# An antibody Fv against Streptococcus mutans SMU_72

The surface covered by this binder centred on one helix of the UPF0237 protein SMU_72, from Streptococcus mutans serotype c, together with the loop before it and the loop and strand after it. It combined small and hydrophobic side chains with acidic groups and exposed backbone.

Target sequence: MKAIITVVGKDRTGIVAGVSTKIAELGLNIDDITQTVLDEYFTMMAVVSSQESQDFAQLRKEFEAFGETLNVKINIQSSAIFDAMHNL

Starting Fv, heavy (VH) and light (VL) variable domains: VH: QVQLVQSGAEVKKPGASVKVSCKASGYTSTAMHINWVRQATGQGLEWMGWIILGNRFAGYAQKFQGRVTMTRNTSISTAYMELSSLRSEDTAVYYCARARGLYDYIAFAYWGQGTTVTVSS VL: QSVLTQPPSVSAAPGQKVTISCSGSSSNIGRNDVSWYQQLPGTAPKLLIYDNNKRPSGIPDRFSGSKSGTSATLGITGLQTGDEADYYCGTLGGRGGTEIVFGGGTKLTVL

Predicted complex (target, then binder):
């Protein structure tokens, strides 16, 4: 399984540390992280993987709940959608 | 009950590398960050980076990008910090540290005893 | 140069009070919780204060912390000779709070 996590929100500290910890707590591997601050907004993307199949509905719920504790929006998407779009 | 035990002192020549180990005993979640902090004699604390014990991900301070590599062996709860291309200014005590809880990123309640690294000609 | 600014030294007599400041910016202290550490000579740092004003178990209540705006303060009352140490503030800093930054340290002398 390979997926992309996106984080968007107004400035809140500890987002990278918190999100990386949450990814590891859920048993996912972090393959890459990039982030930027644009004006007052924080954005982040993480590429994650697992050797095991994952329940995306449950992962989405976990990240949504965690994002609320940081006052940011966290989404997780299968990387297959992006790979299909780029192969055209 | 949580203890961080580091490897022993090292003496190195300029241009060499050093690898310091930090074994976590007691309760330590594999999602915990192990941080590395150094202190030159008579100087302040300087954060170098972290690694997650159960994961390959390491985050490095910008100053050490390209010279530092952090690794781990999860089965023995051990983190490693390797610093390459050593210079005399790398002479310092190197500490590993862990937060009090999983999401307490700056509250380092547990520290290793320190590892003295001396870089001299 | 330290991202967080502390006075290099402070001193006071036994039984008196001292405060140690830690000045940062809106990108670090202004957005992040502050921790304080005591380092006795020849030892590793010890956590004194976390989450701006909370004490770990075993830290006496004569140690206190506060934060206002982009500055944090460590207060020590009833000074004892065993309080002679270096004191460091620490917080998250850098872009997106991705790095841990420390103050330059303050040497406390009890005269």
């Amino acid at each position: 399984m390979k997926a992309i996590i996106t984080v968007v929100g107004k400035d809140r500290t500890g987002i990278v540390a918190g999100v990386s910890t949450k990814i590891a707590e859920l048993g996912l591997n972090i393959d890459d992280i990039t982030q930027t601050v644009l004006d007052e907004y924080f954005t982040m993307m993480a590429v994650v993987s697992s050797q095991e199949s994952q329940d995306f509905a449950q992962l989405r719920k976990e990240f949504e709940a965690f994002g609320e504790t940081l006052n940011v929006k966290i989404n997780i998407q299968s990387s297959a959608i992006f790979d299909a779009m780029h192969n055209l | 009950q949580v203890q961080l035990v580091q490897s022993g002192a090292e003496v190195k020549k300029p241009g060499a590398s050093v690898k310091v180990s930090c074994k976590a005993s007691g309760y330590t979640s594999t999602a915990m960050h192990i941080n590395w902090v150094r202190q030159a004699t008579g100087q302040g604390l300087e954060w170098m980076g972290w690694i997650i014990l159960g994961n390959r991900f390491a985050g490095y301070a910008q100053k050490f990008q390209g010279r530092v590599t952090m690794t781990r062996n999860t089965s023995i709860s051990t983190a490693y910090m390797e610093l390459s291309s050593l210079r005399s200014e790398d002479t310092a005590v190197y500490y590993c540290a862990r937060a009090r809880g999983l999401y307490d990123y700056i509250a380092f309640a547990y520290w290793g005893q320190g590892t003295t690294v001396t870089v001299s000609s | 140069q330290s991202v967080l600014t502390q006075p290099p030294s402070v001193s006071a007599a036994p039984g008196q009070k001292v405060t140690i400041s830690c000045s940062g910016s809106s990108s670090n202290i202004g957005r992040n919780d502050v921790s304080w550490y005591q380092q006795l000579p020849g030892t590793a740092p010890k956590l004194l204060i976390y989450d701006n004003n909370k004490r770990p178990s075993g830290i006496p209540d004569r140690f206190s912390g506060s934060k206002s705006g982009t500055s944090a303060t460590l207060g020590i009352t009833g000074l004892q000779t065993g309080d002679e140490a270096d004191y460091y503030c620490g917080t998250l800093g850098g872009r997106g709070g991705t790095e841990i930054v420390f103050g330059g340290g303050t040497k406390l002398t009890v005269l």

Nothing here was measured: the structures were computed, and each outcome was inferred from how favorable the modelled interface appeared. Each step altered the running best, the most favorable design up to that point. Binder residues are labelled VH or VL, and unlabelled residues belong to the target. Numbering runs sequentially along each chain, without an antibody numbering scheme.

Step 1. Histidine went in place of VH Asn55 in CDR-H2, and lysine in place of VH Tyr105 in CDR-H3. The asparagine had hydrogen-bonded to the Leu28 backbone, while the tyrosine had lain against Ala17 and Gly18 and bonded to the latter's backbone. Predicted binding was weaker, so the starting design stayed. The variant could not be placed reliably. Lysine may cover small helix residues less well than a ring, but the histidine could also have been responsible.

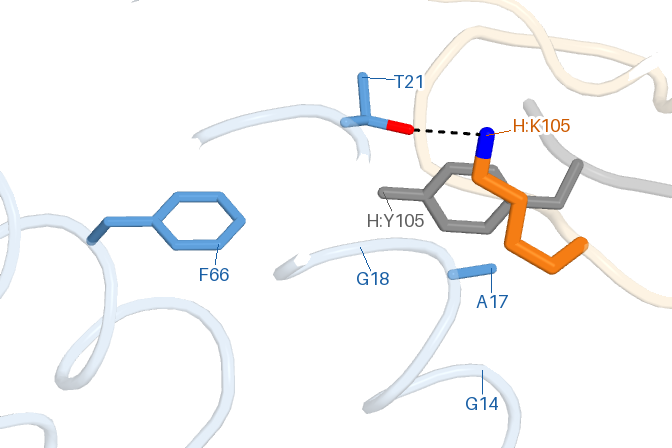
Lysine (orange) in place of VH Tyr105 (gray), with target Gly14, Ala17, Gly18, Thr21 and Phe66 in blue. In every panel, a dashed line is a polar contact in that particular model; the discussion ignores those that don't recur across predictions.

Step 2. This step put glutamine in place of VH Asn55, phenylalanine in place of VH Tyr105 and lysine in place of VH Ile106. The asparagine had held the Leu28 backbone and the tyrosine Ala17 and Gly18, while the isoleucine had no lasting contact. Predicted affinity rose, and all three substitutions entered the running best. Glutamine touched Ala24 and Ile30 and bonded to the backbones of Leu28 and Ile30, plausibly through its longer reach. Phenylalanine still covered Ala17 and Gly18, and lysine found no steady partner. Elsewhere, VH Tyr103 gained contacts and VH His33 lost some. No substitution could take sole credit.

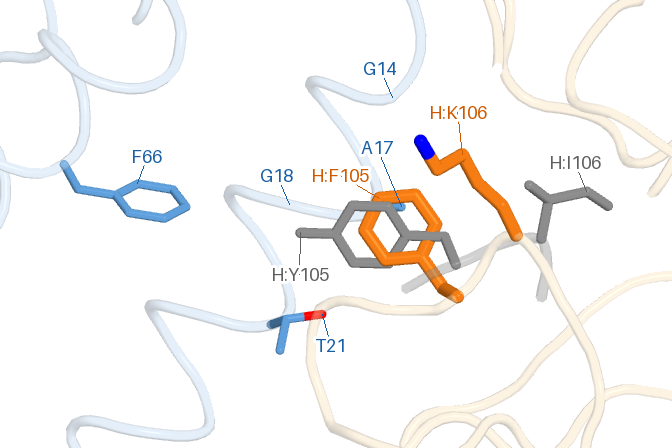
Phenylalanine in place of VH Tyr105 and lysine in place of VH Ile106, with target Ala17, Gly18 and Thr21.

Step 3. Histidine was tried in place of VH Trp50, which had grazed Ala17 and Ser20, with asparagine in place of VH Tyr103. That CDR-H3 tyrosine had rested against Thr21, Glu25 and Phe66, hydrogen-bonding to Glu25 and the Lys22 backbone. The predicted effect was strongly negative, and neither was kept. No dependable binding arrangement emerged. Both substitutions shrank large aromatic residues, and the tyrosine's broader contacts made it the likelier loss.

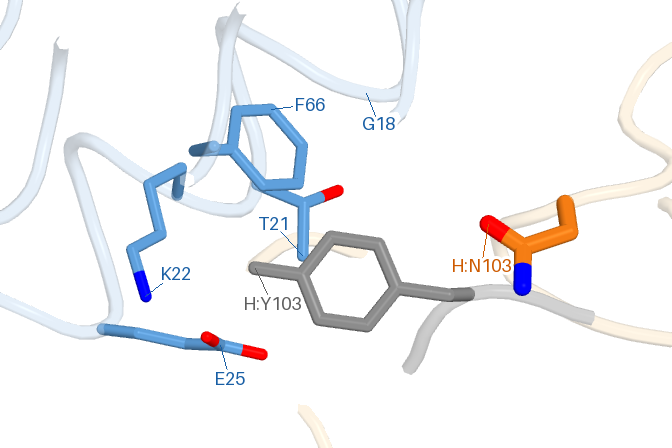
Asparagine in place of VH Tyr103, with target Thr21, Lys22, Glu25 and Phe66.

Step 4. The variant carried threonine in place of VH Ile52, aspartate in place of VH Tyr103 and asparagine in place of VL Arg31. The isoleucine had touched Ser20, the tyrosine had spanned Thr21, Glu25 and Phe66, and the arginine had brushed Asp11 and Thr13. Predicted affinity fell sharply, leaving the running best unchanged. The new contacts were too uncertain to read, though aspartate would lack the ring's packing and might repel Glu25.

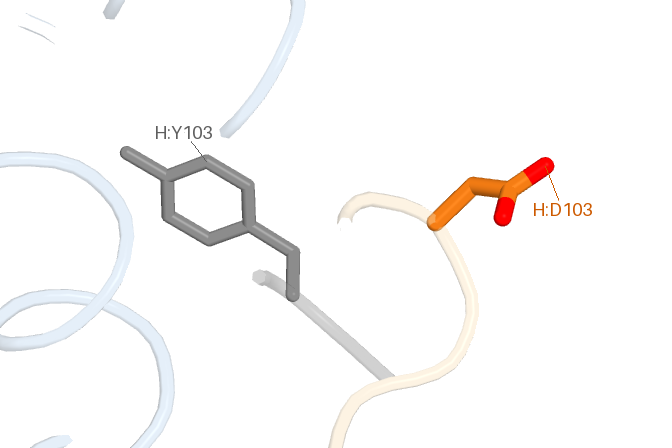
Aspartate in place of VH Tyr103, with the earlier binder overlaid on the new pose and no target residues drawn.

Step 5. Leucine came in place of VH Gln55, the partner of the Leu28 and Ile30 backbones, and aspartate in place of VL Thr98, a CDR-L3 residue that had skimmed Val16 and Gln35. Predicted binding was weaker, and the pair was dropped. Leucine still met Ala24 and Ile30, but its hydrocarbon side chain could not make the backbone bonds, a likely cost. Aspartate bonded to the Gly14 backbone, while VH Phe105 lost contact with Gly18 and VL Asn32 lost its bond to Thr13.

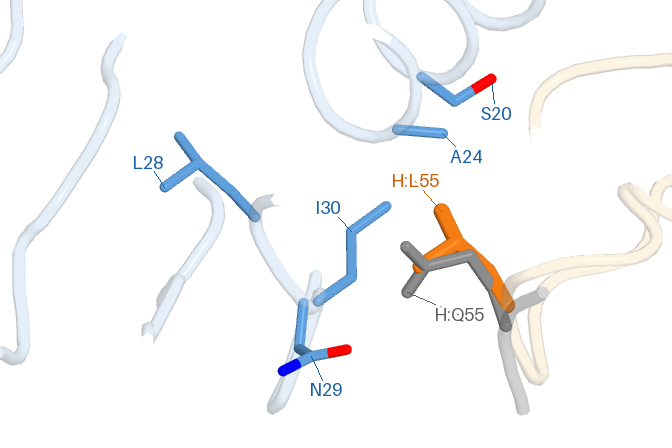
Leucine in place of VH Gln55, with target Ala24, Leu28 and Ile30.

Step 6. Aspartate in place of VL Thr98, at the fringe of Val16 and Gln35, was now paired with glutamine in place of VH His33. This CDR-H1 histidine had touched Ala17 and hydrogen-bonded to Thr21. The predicted effect was positive, and both were carried forward. Glutamine preserved the Thr21 bond, and aspartate only grazed Gln35. These contacts did not explain the gain.

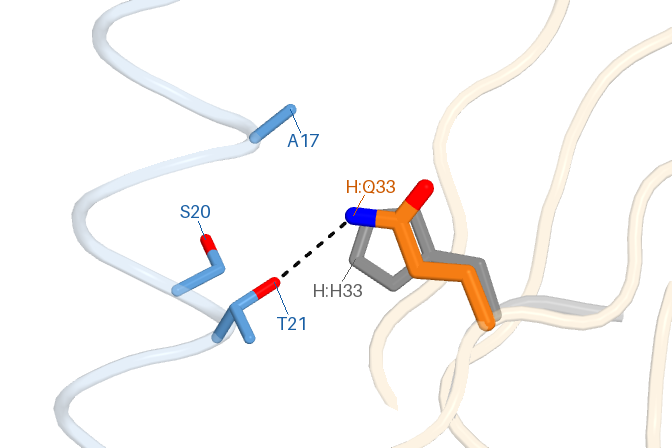
Glutamine in place of VH His33, with target Ala17, Ser20 and Thr21.

Step 7. The substitutions were histidine in place of VH Met32, isoleucine in place of VH Gln55 and serine in place of VL Asp98. The methionine had no stable contact, the glutamine had bonded to Leu28 and Ile30, and the aspartate had brushed Gln35. Predicted binding was much weaker, and none was retained. Histidine and serine made no lasting contact, and isoleucine touched Ala24 and Ile30 without the backbone bonds. That loss probably mattered, although other contacts also shifted, with VH Gln33 losing its bond to Thr21.

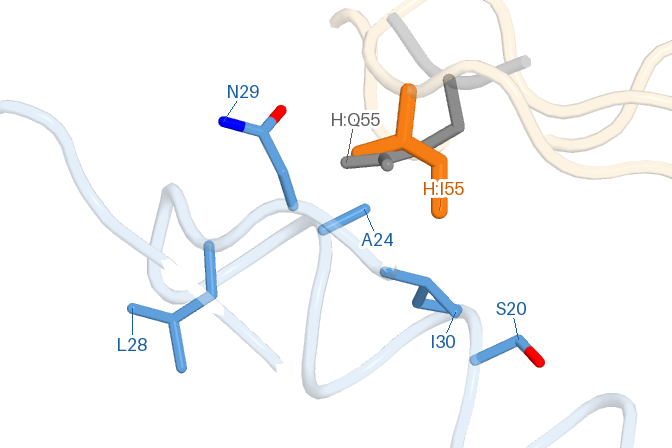
Isoleucine in place of VH Gln55, with target Ala24, Leu28 and Ile30.

Step 8. Leucine in place of the backbone-bonding VH Gln55 accompanied two CDR-L1 substitutions: tyrosine in place of VL Arg31 and methionine in place of VL Asn32. The arginine had by now formed a salt bridge with Asp11, and the asparagine had lightly touched Thr13. Predicted affinity fell steeply, so the running best stood. Methionine settled against Thr13, tyrosine found no steady partner, and leucine offered packing alone. Losing the salt bridge and backbone bonds may have outweighed new contacts from VL Leu92 and VL Asp98.

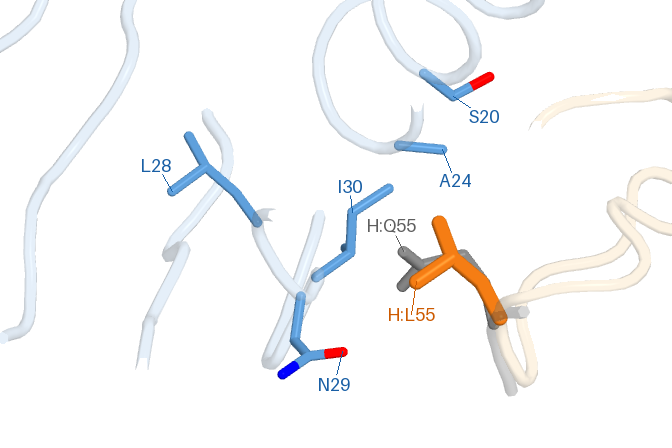
Leucine in place of VH Gln55, with target Ser20, Ala24, Leu28, Asn29 and Ile30.

Step 9. Leucine in place of VH Gln55 was tested alone. The glutamine had combined packing against Ala24 and Ile30 with bonds to the Leu28 and Ile30 backbones. The predicted effect was large and negative, and glutamine stayed. Leucine retained the packing but lost the bonds, and VH Phe105 slipped away from Gly14. Exposed backbone needs polar partners once a binder displaces water, which probably explains why a similarly sized hydrophobic residue could not replace the amide.

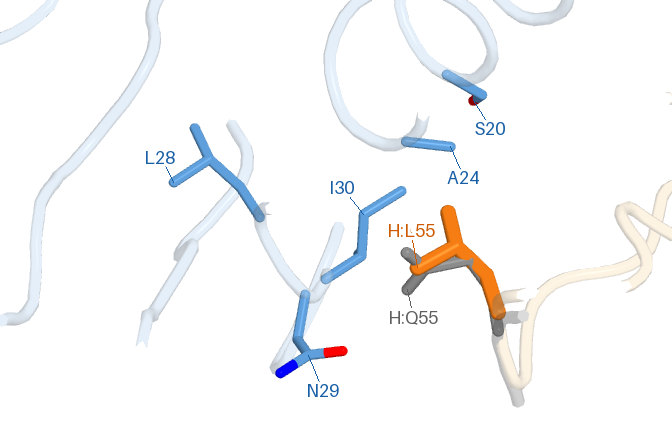
Leucine in place of VH Gln55, shown with target Ala24, Leu28, Asn29 and Ile30.

Step 10. Arginine went in place of VH Gln55, and asparagine in place of VH Tyr103. The glutamine had held the Leu28 and Ile30 backbones, and the tyrosine had contacted Thr21, Lys22, Glu25 and Phe66. Predicted binding was far weaker, and the variant was set aside. Its position on the target was uncertain. Two well-connected residues had changed together, so their likely costs could not be separated.

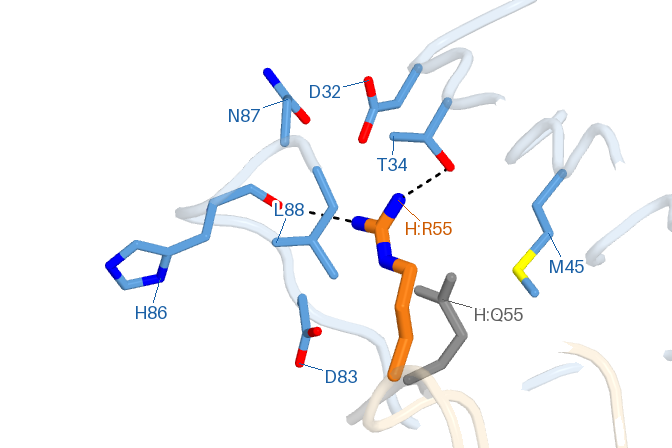
Arginine in place of VH Gln55, with the earlier binder overlaid on the new pose and target Asp32, Thr34, Met45 and Asp83.

Step 11. This variant had tryptophan in place of VH Phe57 in CDR-H2 and serine in place of VH Leu102 in CDR-H3. The phenylalanine had nestled against Val16, Ile30 and Ile33, and the leucine against Thr21 and Glu25. Predicted affinity fell greatly, and both were discarded. With no trustworthy arrangement to inspect, the reasons remained tentative: tryptophan may have crowded the hydrophobic patch, or serine may have left part of the helix uncovered.

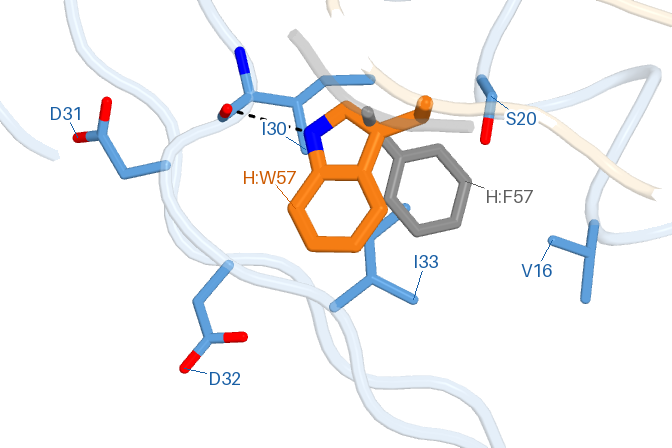
Tryptophan in place of VH Phe57, with target Val16, Ser20, Ile30 and Ile33.

Step 12. Isoleucine was introduced in place of VH Ala31, glutamine in place of VH Arg56 and serine in place of VL Arg31. The alanine had sat against Ala24 and Glu25, the VH arginine had no persistent contact, and the VL arginine had paired with Asp11. The predicted effect was strongly negative, and the running best remained. The complex was too uncertain to interpret, but crowding by isoleucine and loss of the salt bridge were both plausible causes.

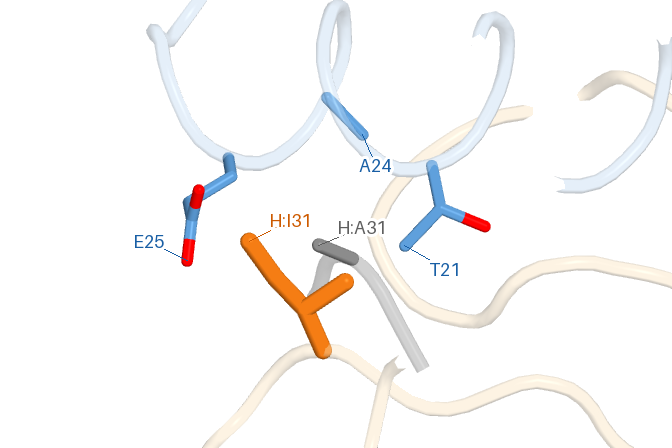
Isoleucine in place of VH Ala31, with target Thr21, Ala24 and Glu25.

Step 13. Aspartate was tested alone in place of VL Asn32, which had made only glancing contact with Thr13. Predicted binding was slightly stronger, and this became the running best. Aspartate lay against Thr13 and hydrogen-bonded to it, while VH Tyr103 lost its bond to the Lys22 backbone. Asparagine had also bonded to Thr13 in the starting design, so the carboxylate may simply have been a somewhat better acceptor.

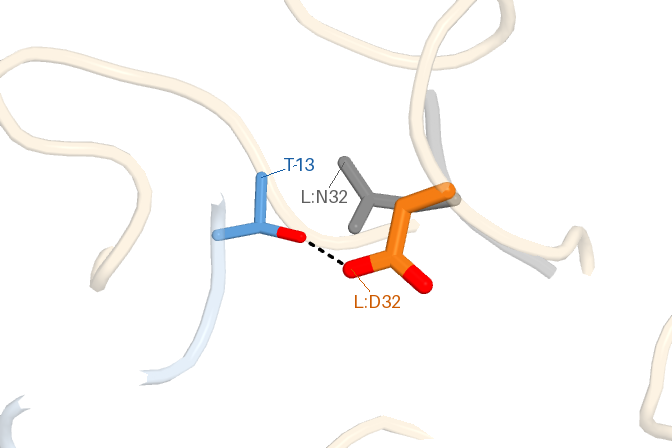
Aspartate in place of VL Asn32, with target Thr13.

Step 14. The step combined asparagine in place of VH Gln55, tyrosine in place of VH Phe57 and glutamate in place of VL Leu92. The glutamine had bonded to Leu28 and Ile30, the phenylalanine had covered Val16, Ser20, Ile30 and Ile33, and the leucine had touched Thr13. Predicted affinity fell a long way, and none was adopted. No reliable placement was found. A shorter amide, or polar groups at two packing sites, could have contributed.

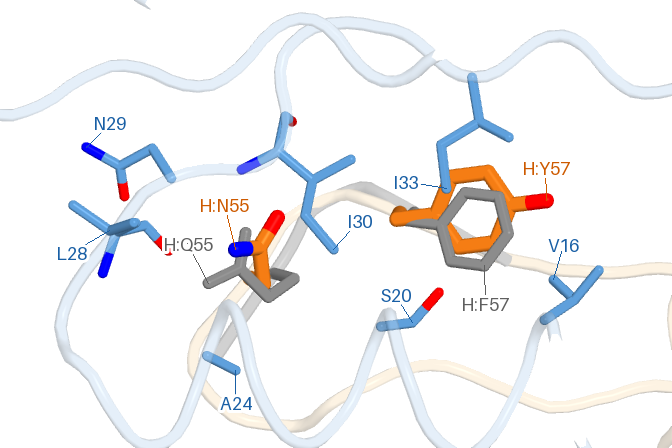
Asparagine in place of VH Gln55 and tyrosine in place of VH Phe57, with target Val16, Leu28, Ile30 and Ile33.

Step 15. Asparagine returned in place of both VH Gln55, which had bonded to the Leu28 and Ile30 backbones, and VL Asp32, which had bonded to Thr13. Predicted binding was much weaker, so the running best held. VH Asn55 touched Ile30 without either backbone bond, VL Asn32 merely brushed Thr13, and VH Phe57 lost Val16 and Ser20 while gaining Asp31. Since the VL exchange had mattered only slightly in step 13, the shorter VH side chain probably caused most of the decline.

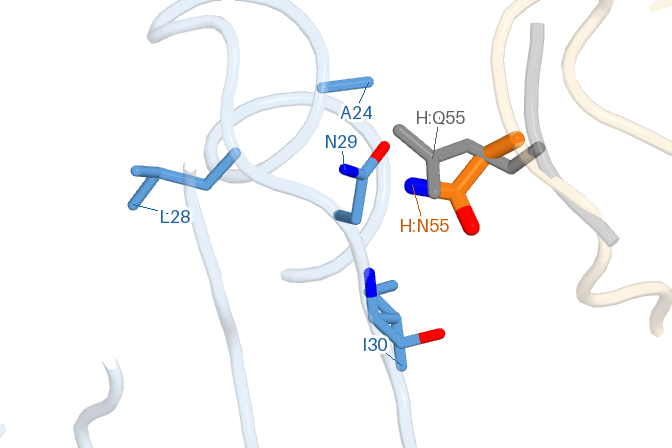
Asparagine in place of VH Gln55, with target Ala24, Leu28, Asn29 and Ile30.

Step 16. Serine went in place of VH Tyr103, and asparagine in place of VH Phe105. The tyrosine had covered Thr21, Lys22, Glu25 and Phe66, and the phenylalanine Ala17 and Gly18. The predicted effect was heavily negative, and both rings were retained. The new contacts could not be assigned with confidence, but small polar side chains presumably could not replace so much aromatic surface along the helix.

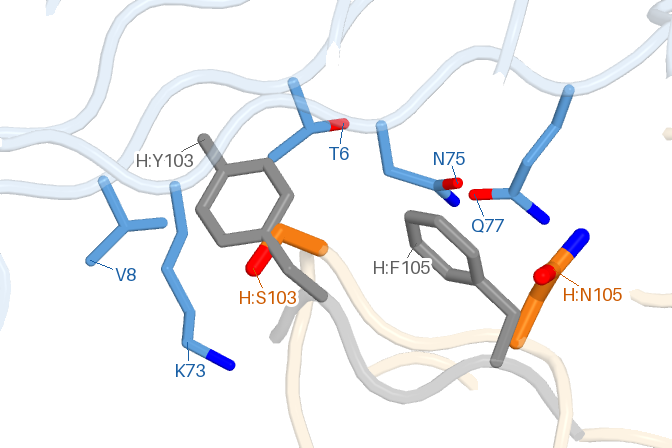
Serine in place of VH Tyr103 and asparagine in place of VH Phe105, with the earlier binder overlaid on the new pose and target Thr6, Val8, Lys73, Asn75 and Gln77.

Step 17. Tryptophan was tried in place of VH Gln55, with leucine in place of VL Gly97. The glutamine had bonded to Leu28 and Ile30, and the CDR-L3 glycine had hydrogen-bonded through its own backbone to that of Gly14. Predicted affinity fell sharply, and neither was kept. The binder had no well-defined position. Tryptophan may have been unable to mimic the amide, and leucine may have disturbed a loop shape that glycine allowed.

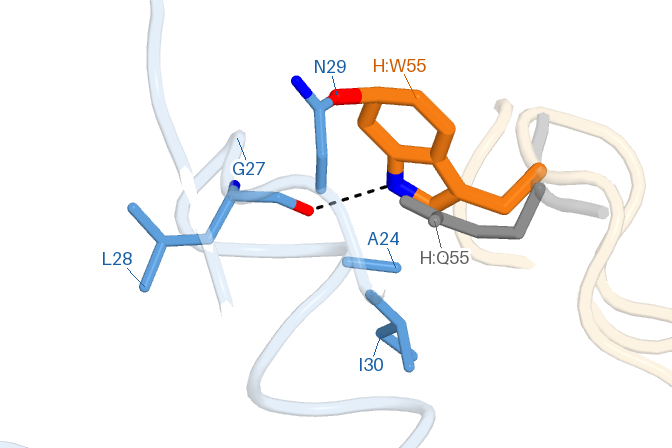
Tryptophan in place of VH Gln55, with target Ala24, Gly27, Leu28 and Ile30.

The overall best design came from step 13: VH: QVQLVQSGAEVKKPGASVKVSCKASGYTSTAMQINWVRQATGQGLEWMGWIILGQRFAGYAQKFQGRVTMTRNTSISTAYMELSSLRSEDTAVYYCARARGLYDFKAFAYWGQGTTVTVSS VL: QSVLTQPPSVSAAPGQKVTISCSGSSSNIGRDDVSWYQQLPGTAPKLLIYDNNKRPSGIPDRFSGSKSGTSATLGITGLQTGDEADYYCGTLGGRGGDEIVFGGGTKLTVL

It differed from the start by VH Gln33, VH Gln55, VH Phe105, VH Lys106, VL Asp32 and VL Asp98. Its predicted binding was far stronger than that of the starting design, although confidence in the modelled interface was only moderate.

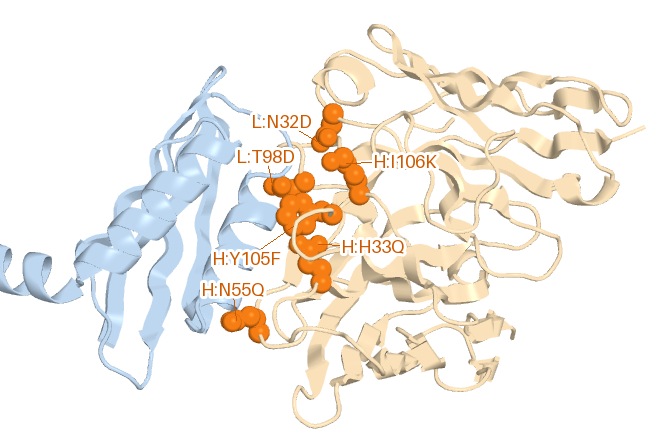
The whole final complex, with the target pale blue, the binder pale orange and side chains that differ from the start as orange spheres.

The predictions most clearly favored glutamine at VH 55, an amide long enough to reach the Leu28 and Ile30 backbones. They also favored designs with aromatic cover of the helix by VH Tyr103 and VH Phe105, VH Phe57 on the hydrophobic patch around Ile30, and aliphatic packing from VH Ala31, VH Ile52 and VH Leu102, with VH Gln33 bonding to Thr21. At the loop before the helix, they favored a positive VL Arg31 opposite Asp11, VL Gly97 against Gly14 and, slightly, aspartate at VL 32 beside Thr13. They disfavored hydrophobic, bulky or shorter residues at VH 55, small polar replacements for the CDR-H3 rings, and removal of the salt bridge. Only VH 55 and VL 32 were changed singly, so the other preferences remained more tentative.